The target is a PE domain-containing protein from Mycobacterium, or possibly one domain of it. The binding site runs along its helices and takes in a few loop residues, mixing hydrophobic side chains with polar and charged ones.

Target sequence: MSFIFTTPQALDNAAKSVSGIHDLWLADSKTAITVVNAIVPPAADPVSNRMVGRIIEHMAQYQQISSQALEYLRGFSQGLAENAEAYRLAEAQNSTTFD

The starting design is a 76-residue minibinder with two helices: MYEKIKKFYKKRKNKVIKPLLKFLEEFIEELSSSSSSDSEEIKEDLKELGDTFIELDEADEKLLKDLQEIYKEISS

Predicted structure:
Amino acid sequence: MSFIFTTPQALDNAAKSVSGIHDLWLADSKTAITVVNAIVPPAADPVSNRMVGRIIEHMAQYQQISSQALEYLRGFSQGLAENAEAYRLAEAQNSTTFD
Amino acid sequence: MYEKIKKFYKKRKNKVIKPLLKFLEEFIEELSSSSSSDSEEIKEDLKELGDTFIELDEADEKLLKDLQEIYKEISS
């Protein structure tokens, strides 16, 4: 995967790549929620309850950290796409096209 | 329960975290071919993001170790 930041198409391609990674991670996070929600201890015993508690604690911490990273990825992808549009607008202005 | 959870987190490492870190490394290398000060700030942000992913992977491994220890208590 190679990025060239000098053309609108290259910026759009980078934005799509970042957006794809964001979507992959978000889908993974939703799968993790499904796994946690399917946790039913085989018996109602203290050890199984401790395991479930630790899993819930970990998931809460993970989601807090990952949500910040997901927000950054989304903003970064949007910024690349906005840069591509700015280049296209500048090119249109320079050409002074009537159409 | 533990095996299902272990399988999920090992899959996450291989299918999400490793490809993302590889992507970030390649992206930072591309920015490093530029000497602009704007690219330096972006590189620092992307490096911090990579550290965040590593922290998340370490938290996953710690969870697996903690669950293993709890399981060990019932087998002794």
């Amino acid at each position: 995967m190679s990025f060239i930041f000098t053309t609108p198409q290259a910026l759009d391609n980078a934005a799509k790549s970042v957006s794809g990674i964001h979507d992959l991670w978000l889908a993974d996070s939703k799968t993790a929620i499904t796994v946690v929600n399917a946790i039913v201890p085989p018996a109602a015993d203290p050890v199984s309850n401790r395991m479930v508690g630790r899993i819930i604690e970990h998931m809460a911490q993970y989601q807090q950290i990952s949500s910040q990273a997901l927000e950054y990825l989304r903003g970064f992808s949007q910024g690349l796409a906005e840069n591509a549009e700015a280049y296209r607008l500048a090119e249109a202005q320079n050409s002074t096209t009537f159409d | 329960m533990y095996e299902k959870i272990k399988k999920f987190y090992k899959k996450r490492k291989n299918k999400v975290i490793k490809p993302l870190l590889k992507f970030l490394e390649e992206f930072i290398e591309e920015l490093s071919s530029s000497s602009s000060s704007d690219s330096e700030e972006i590189k620092e942000d992307l490096k911090e993001l990579g550290d965040t992913f590593i922290e998340l992977d370490e938290a996953d491994e710690k969870l697996l170790k903690d669950l293993q220890e709890i399981y060990k208590e019932i087998s002794s």

Every structure and outcome here is predicted, and none is measured. Each candidate is made from the best design so far and compared with it, and edits always refer to binder residues.

The first candidate, with L20->D and K62->W, is predicted to be a much weaker hit than the starting design. L20 lies against target I21, while K62 sits near the like charge of target R54. The variant has no reliable pose. Burying aspartate beside a hydrocarbon side chain is plausibly costly, but the two edits cannot be separated.

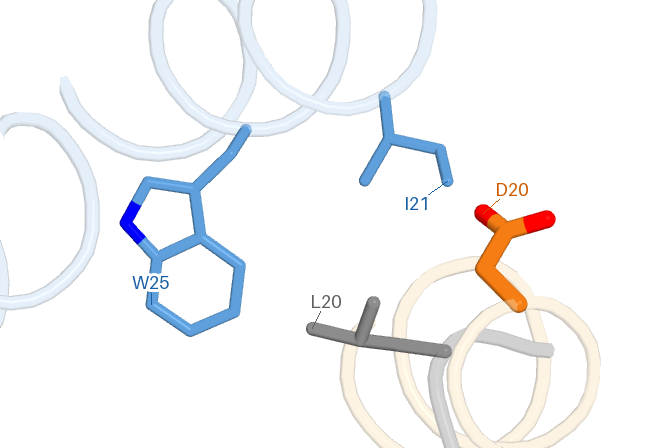
L20->D near target I21 and W25, with the old side chain gray, the new one orange and target residues blue. Each close-up shows one of several predicted models, with close polar atoms joined by dashes; a bond that most other predictions lack is treated as absent in the text.

The L56->R and L63->I variant is expected to bind worse. L56 nestles among target W25, Y62, I65 and S66, and L63 meets target R54, I55 and H58. No dependable pose emerges. Arginine may suit the largely hydrophobic patch at 56 poorly, though the edit at 63 could also contribute.

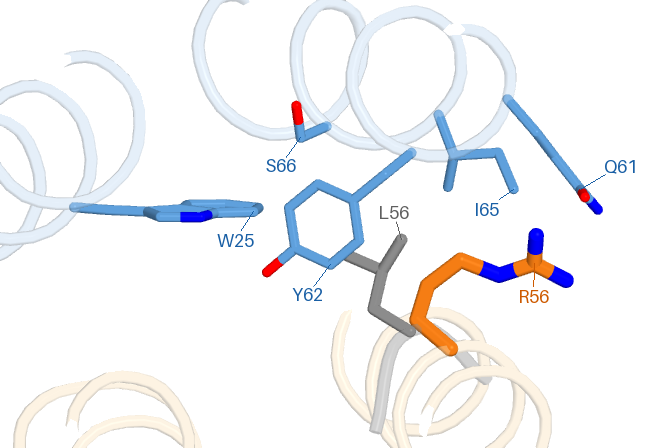
L56->R laid onto the earlier pose, near target W25, Y62 and I65.

After K15->Y, F27->V and L49->F, the binder shows a predicted loss in affinity. Beforehand, K15 only grazes target L24, F27 covers target F3, F5, A14 and F76, and L49 contacts target A69, Y72 and L73. The new pose is uncertain, so a lost ring at 27 and crowding at 49 are only possibilities.

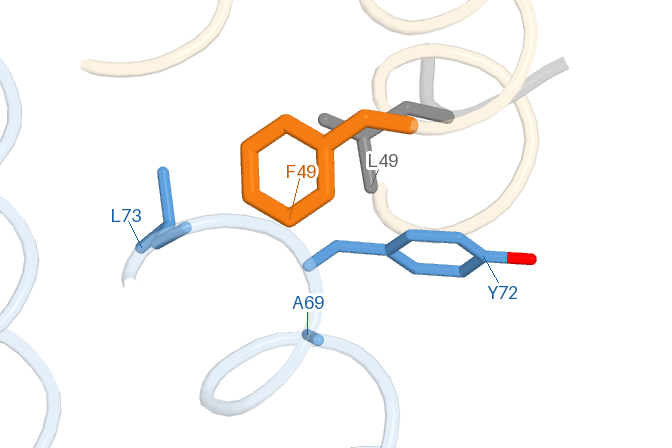
L49->F beside target A69, Y72 and L73.

Once D60->I is made, the modelled interaction is badly undermined, and no trustworthy pose remains. D60 hydrogen-bonds to target H58, which isoleucine's side chain cannot do. This lone edit suggests that the position needs a polar partner for the histidine.

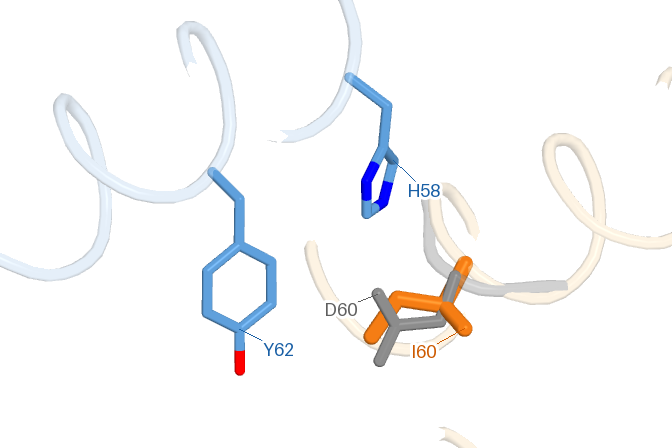
D60->I laid onto the earlier pose, near target H58 and Y62.

Together, L20->I, L49->I and L56->I make the binder stick more tightly in the prediction. Position 20 keeps target I21 and adds L24 and W25. Position 49 trades target A69 for F76 while keeping Y72 and L73, and position 56 releases target S66 but retains W25, Y62 and I65. Isoleucine is as hydrophobic as leucine but branches nearer the backbone, which may fit these surfaces better. This comparison cannot divide the credit, and all three edits carry forward.

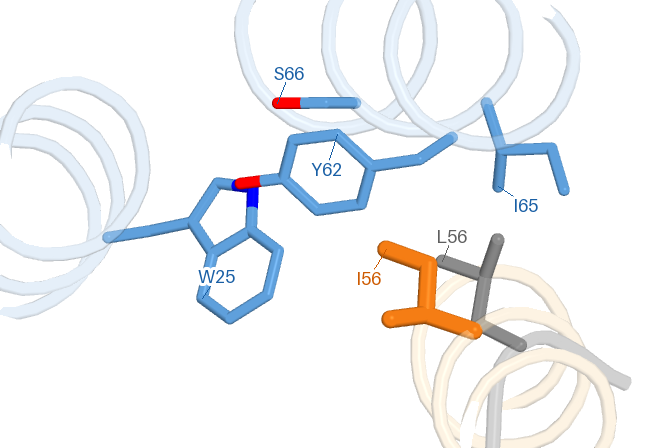
L56->I among target W25, Y62, I65 and S66.

With L63->F, the binder's hold is expected to tighten. Phenylalanine meets the same target residues as leucine, R54, I55 and H58, so its broad ring probably covers them more fully. Elsewhere, binder I74 picks up target P42, while a few contacts near the binder's N-terminus drop away. The edit is kept.

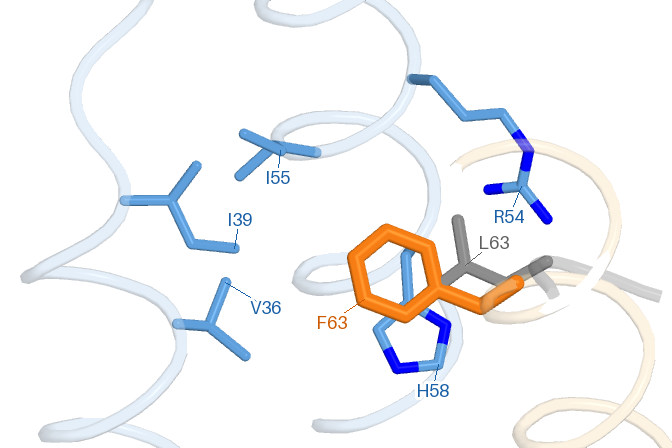
L63->F near target R54, I55 and H58.

The candidate with I42->K is predicted to be a stronger hit than the best design so far. Isoleucine touches target F76, whereas lysine reaches both F76 and L80. Its long carbon chain can presumably lie along these residues while the charged tip stays in water. Binder F63 also gains target V36, and K42 carries forward.

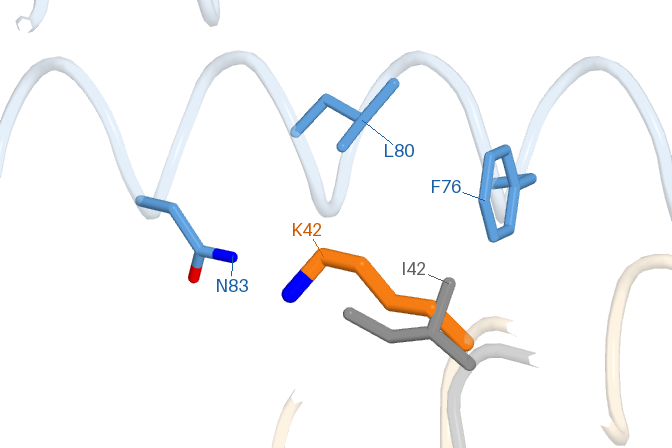
I42->K beside target F76, L80 and N83.

The F8->I and F53->I variant is expected to bind far worse. F8 spans target T31, A32 and V35, but I8 keeps only V35. F53 rests on target W25, A69 and L73, but I53 merely brushes W25. Both smaller side chains appear to leave surface uncovered, and either could drive the loss.

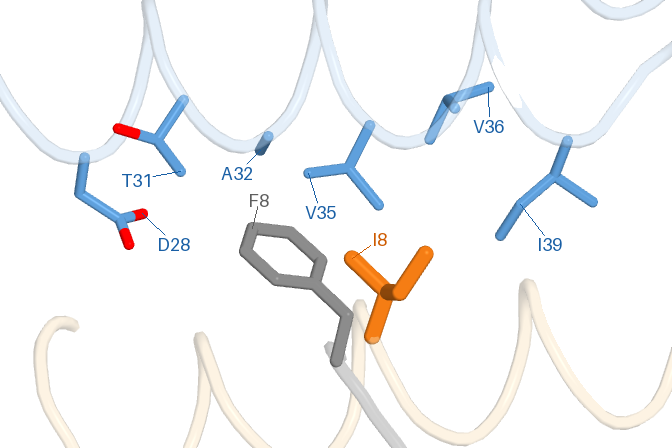
F8->I near target T31, A32 and V35.

After R12->K, E30->Y and F63->V, predicted affinity falls sharply. K12 still touches target W25 and Y62, but lacks arginine's salt bridge to target D28 and hydrogen bond to Y62. Position 30 moves from target F3 to V47, M51 and a hydrogen bond with target D45. Position 63 leaves target V36, I55 and H58 for I21. The whole binder sits differently, so these contacts cannot single out a cause.

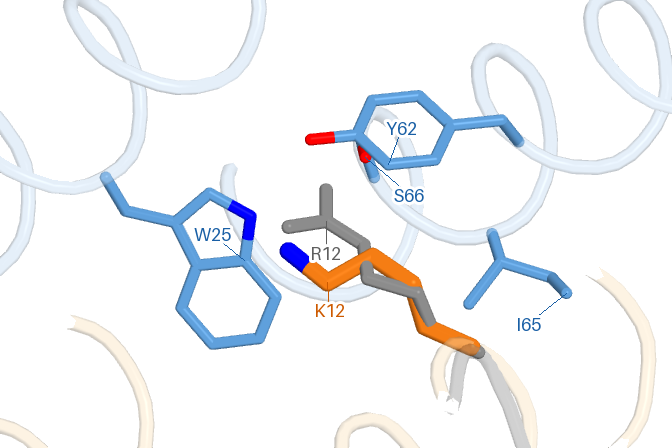
R12->K with the old binder laid onto the new pose, near target W25 and Y62.

Once I56->N is made, the computed interaction is severely weakened. I56 fits against target W25, Y62 and I65, while the asparagine variant finds no convincing pose. An amide probably cannot replace that hydrophobic packing, a reading consistent with the earlier arginine variant.

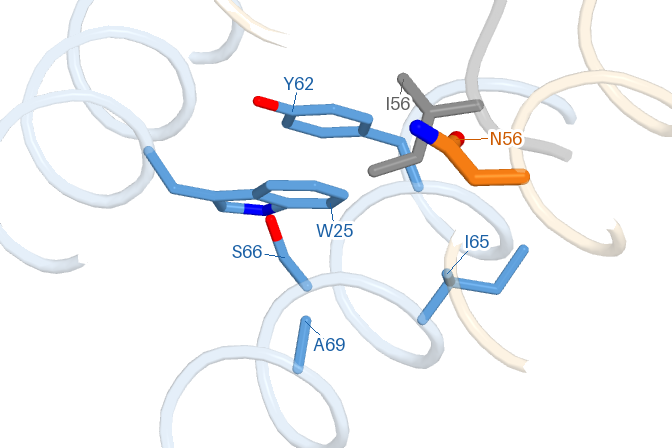
I56->N among target W25, Y62 and I65.

In combination, E55->I and F63->E make the binder stick much less tightly in the model. E55 touches target I65, whereas its replacement makes no lasting contact. E63 forms a salt bridge with target R54 and stays beside H58, but loses V36 and I55. The charge pair may be poor compensation for hydrophobic coverage, although position 55 could share the blame.

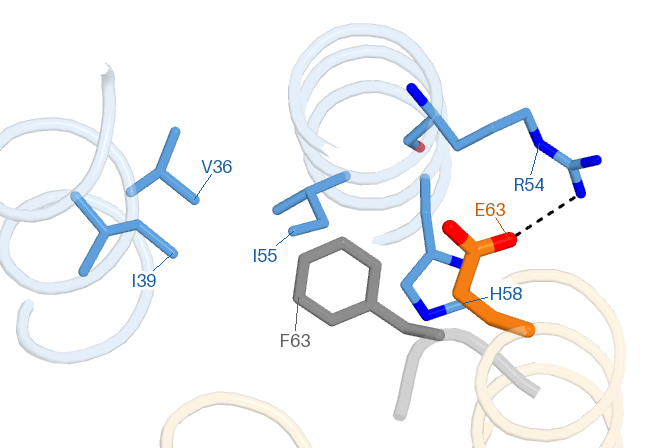
F63->E near target V36, R54, I55 and H58.

With R12->I, the binder's hold is predicted to stay about the same. Isoleucine still lies against target W25 and D28, but gives up the salt bridge to D28 and the hydrogen bond to target Y62. Those bonds seem dispensable, or are perhaps offset as binder Y9 gains target V36 and a hydrogen bond to H58. The edit is not kept.

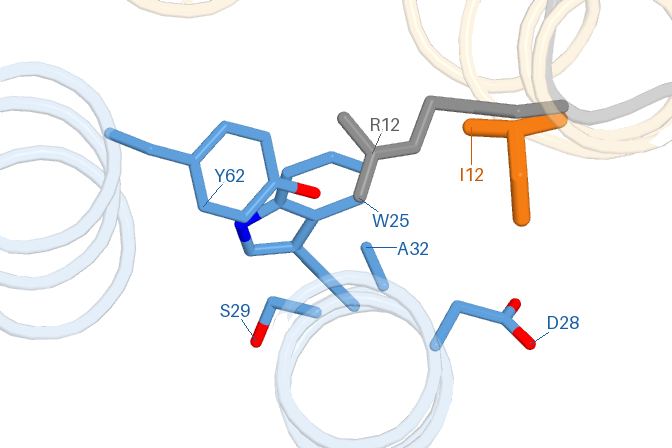
R12->I near target W25, D28 and Y62.

The candidate with R12->Q and S34->Y is a stronger hit in the prediction. Glutamine keeps target W25 and hydrogen-bonds to target D28 and Y62, so a neutral amide serves both of arginine's polar partners. Loop position 34 goes from no stable contact to a glancing one with target I4. Binder Y9 again engages target V36 and H58. Q12 has the richer contacts, but neither edit's effect is isolated, and both carry forward.

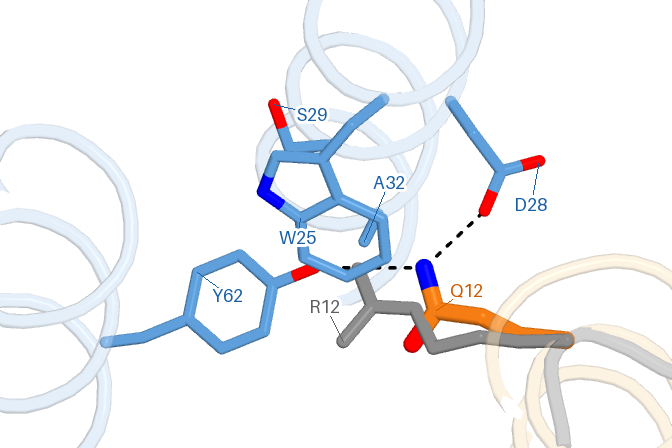
R12->Q near target W25, D28 and Y62.

The F23->I, L31->I and Y71->R variant is expected to bind much worse. Position 23 keeps target F3 and V18 and gains F76, but loses S17 and I21. Position 31 has no persistent contact either way, and R71 hardly reaches target M51, on which tyrosine rests. Binder F8 also slips off target T31 and V35. Removing two rings may loosen the packing, with their shares unknown.

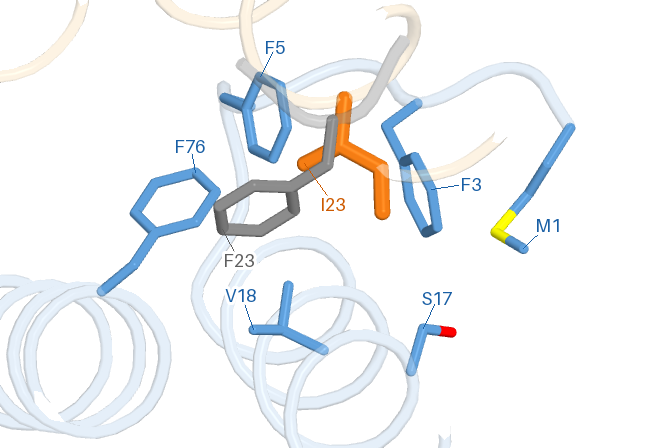
F23->I with the old binder laid onto the new pose, near target F3, S17, V18 and F76.

After I49->L, the binder shows a large loss in predicted affinity. Isoleucine contacts target Y72, L73 and F76, while leucine keeps only Y72. Binder E48 and D60 also lose their hydrogen bonds to target Y72 and H58, respectively. This reversal isolates one of the earlier isoleucine edits, and suggests that side-chain shape matters here even at equal size.

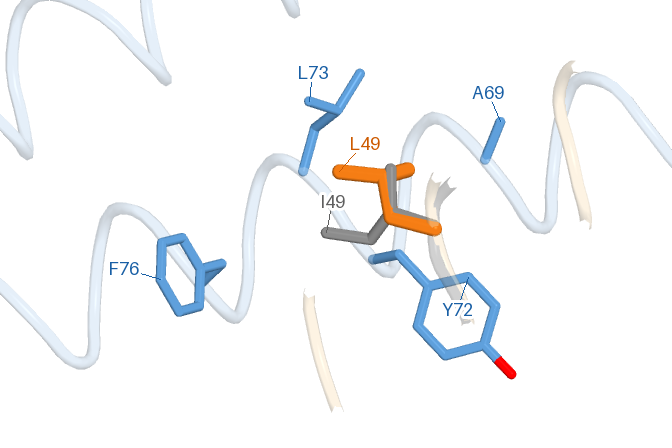
I49->L beside target Y72, L73 and F76.

Once E48->K and F63->D are made, the modelled interaction is greatly undermined. E48 packs against and hydrogen-bonds to target Y72, whereas K48 only skims target I39. D63 abandons target V36, R54, I55 and H58 for I21, L24 and W25, close to the like charge of target D28. The binder has changed pose, and either edit may have dislodged it.

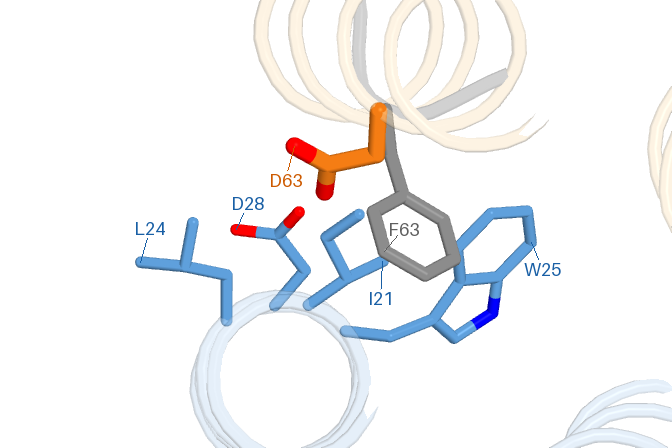
F63->D with the old binder laid onto the new pose, near target I21, L24, W25 and D28.

The best design overall carries R12->Q, L20->I, S34->Y, I42->K, L49->I, L56->I and L63->F. It is predicted to bind far better than the starting design, with a confidently modelled interface.

Final sequence: MYEKIKKFYKKQKNKVIKPILKFLEEFIEELSSYSSSDSEEKKEDLKEIGDTFIEIDEADEKFLKDLQEIYKEISS

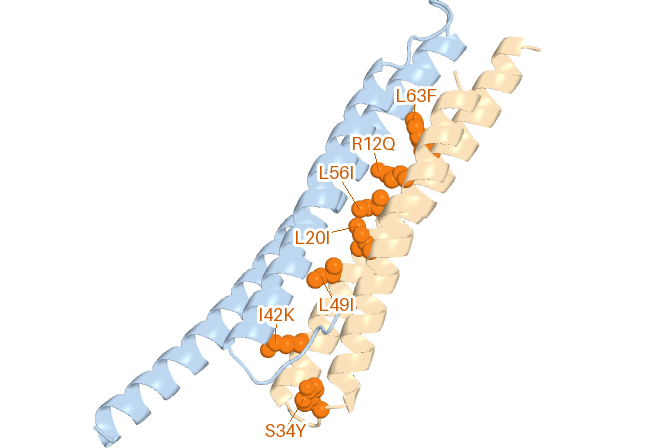
The final complex, with the target pale blue, the binder pale orange and side chains that differ from the start as orange spheres.

For this target, the predictions favor a long hydrophobic face with a few well-placed polar groups. Single edits support isoleucine at binder position 49 against target Y72, L73 and F76, a hydrophobic residue at 56 against target W25, Y62 and I65, and phenylalanine at 63 against target R54, I55 and H58. They also support lysine at 42 along target F76 and L80, and aspartate at 60 for target H58.

Grouped edits, which are less decisive, favor isoleucine at binder position 20 and keeping the aromatic rings at 8, 23, 27, 53 and 71. Position 12 tolerates the loss of its charge, and the best design has glutamine there, bonding to target D28 and Y62. The predictions argue against polar or charged residues at 56, isoleucine at 60 and leucine at 49. More tentatively, they discourage aspartate at 20 and small or acidic residues at 63, even where a salt bridge can form.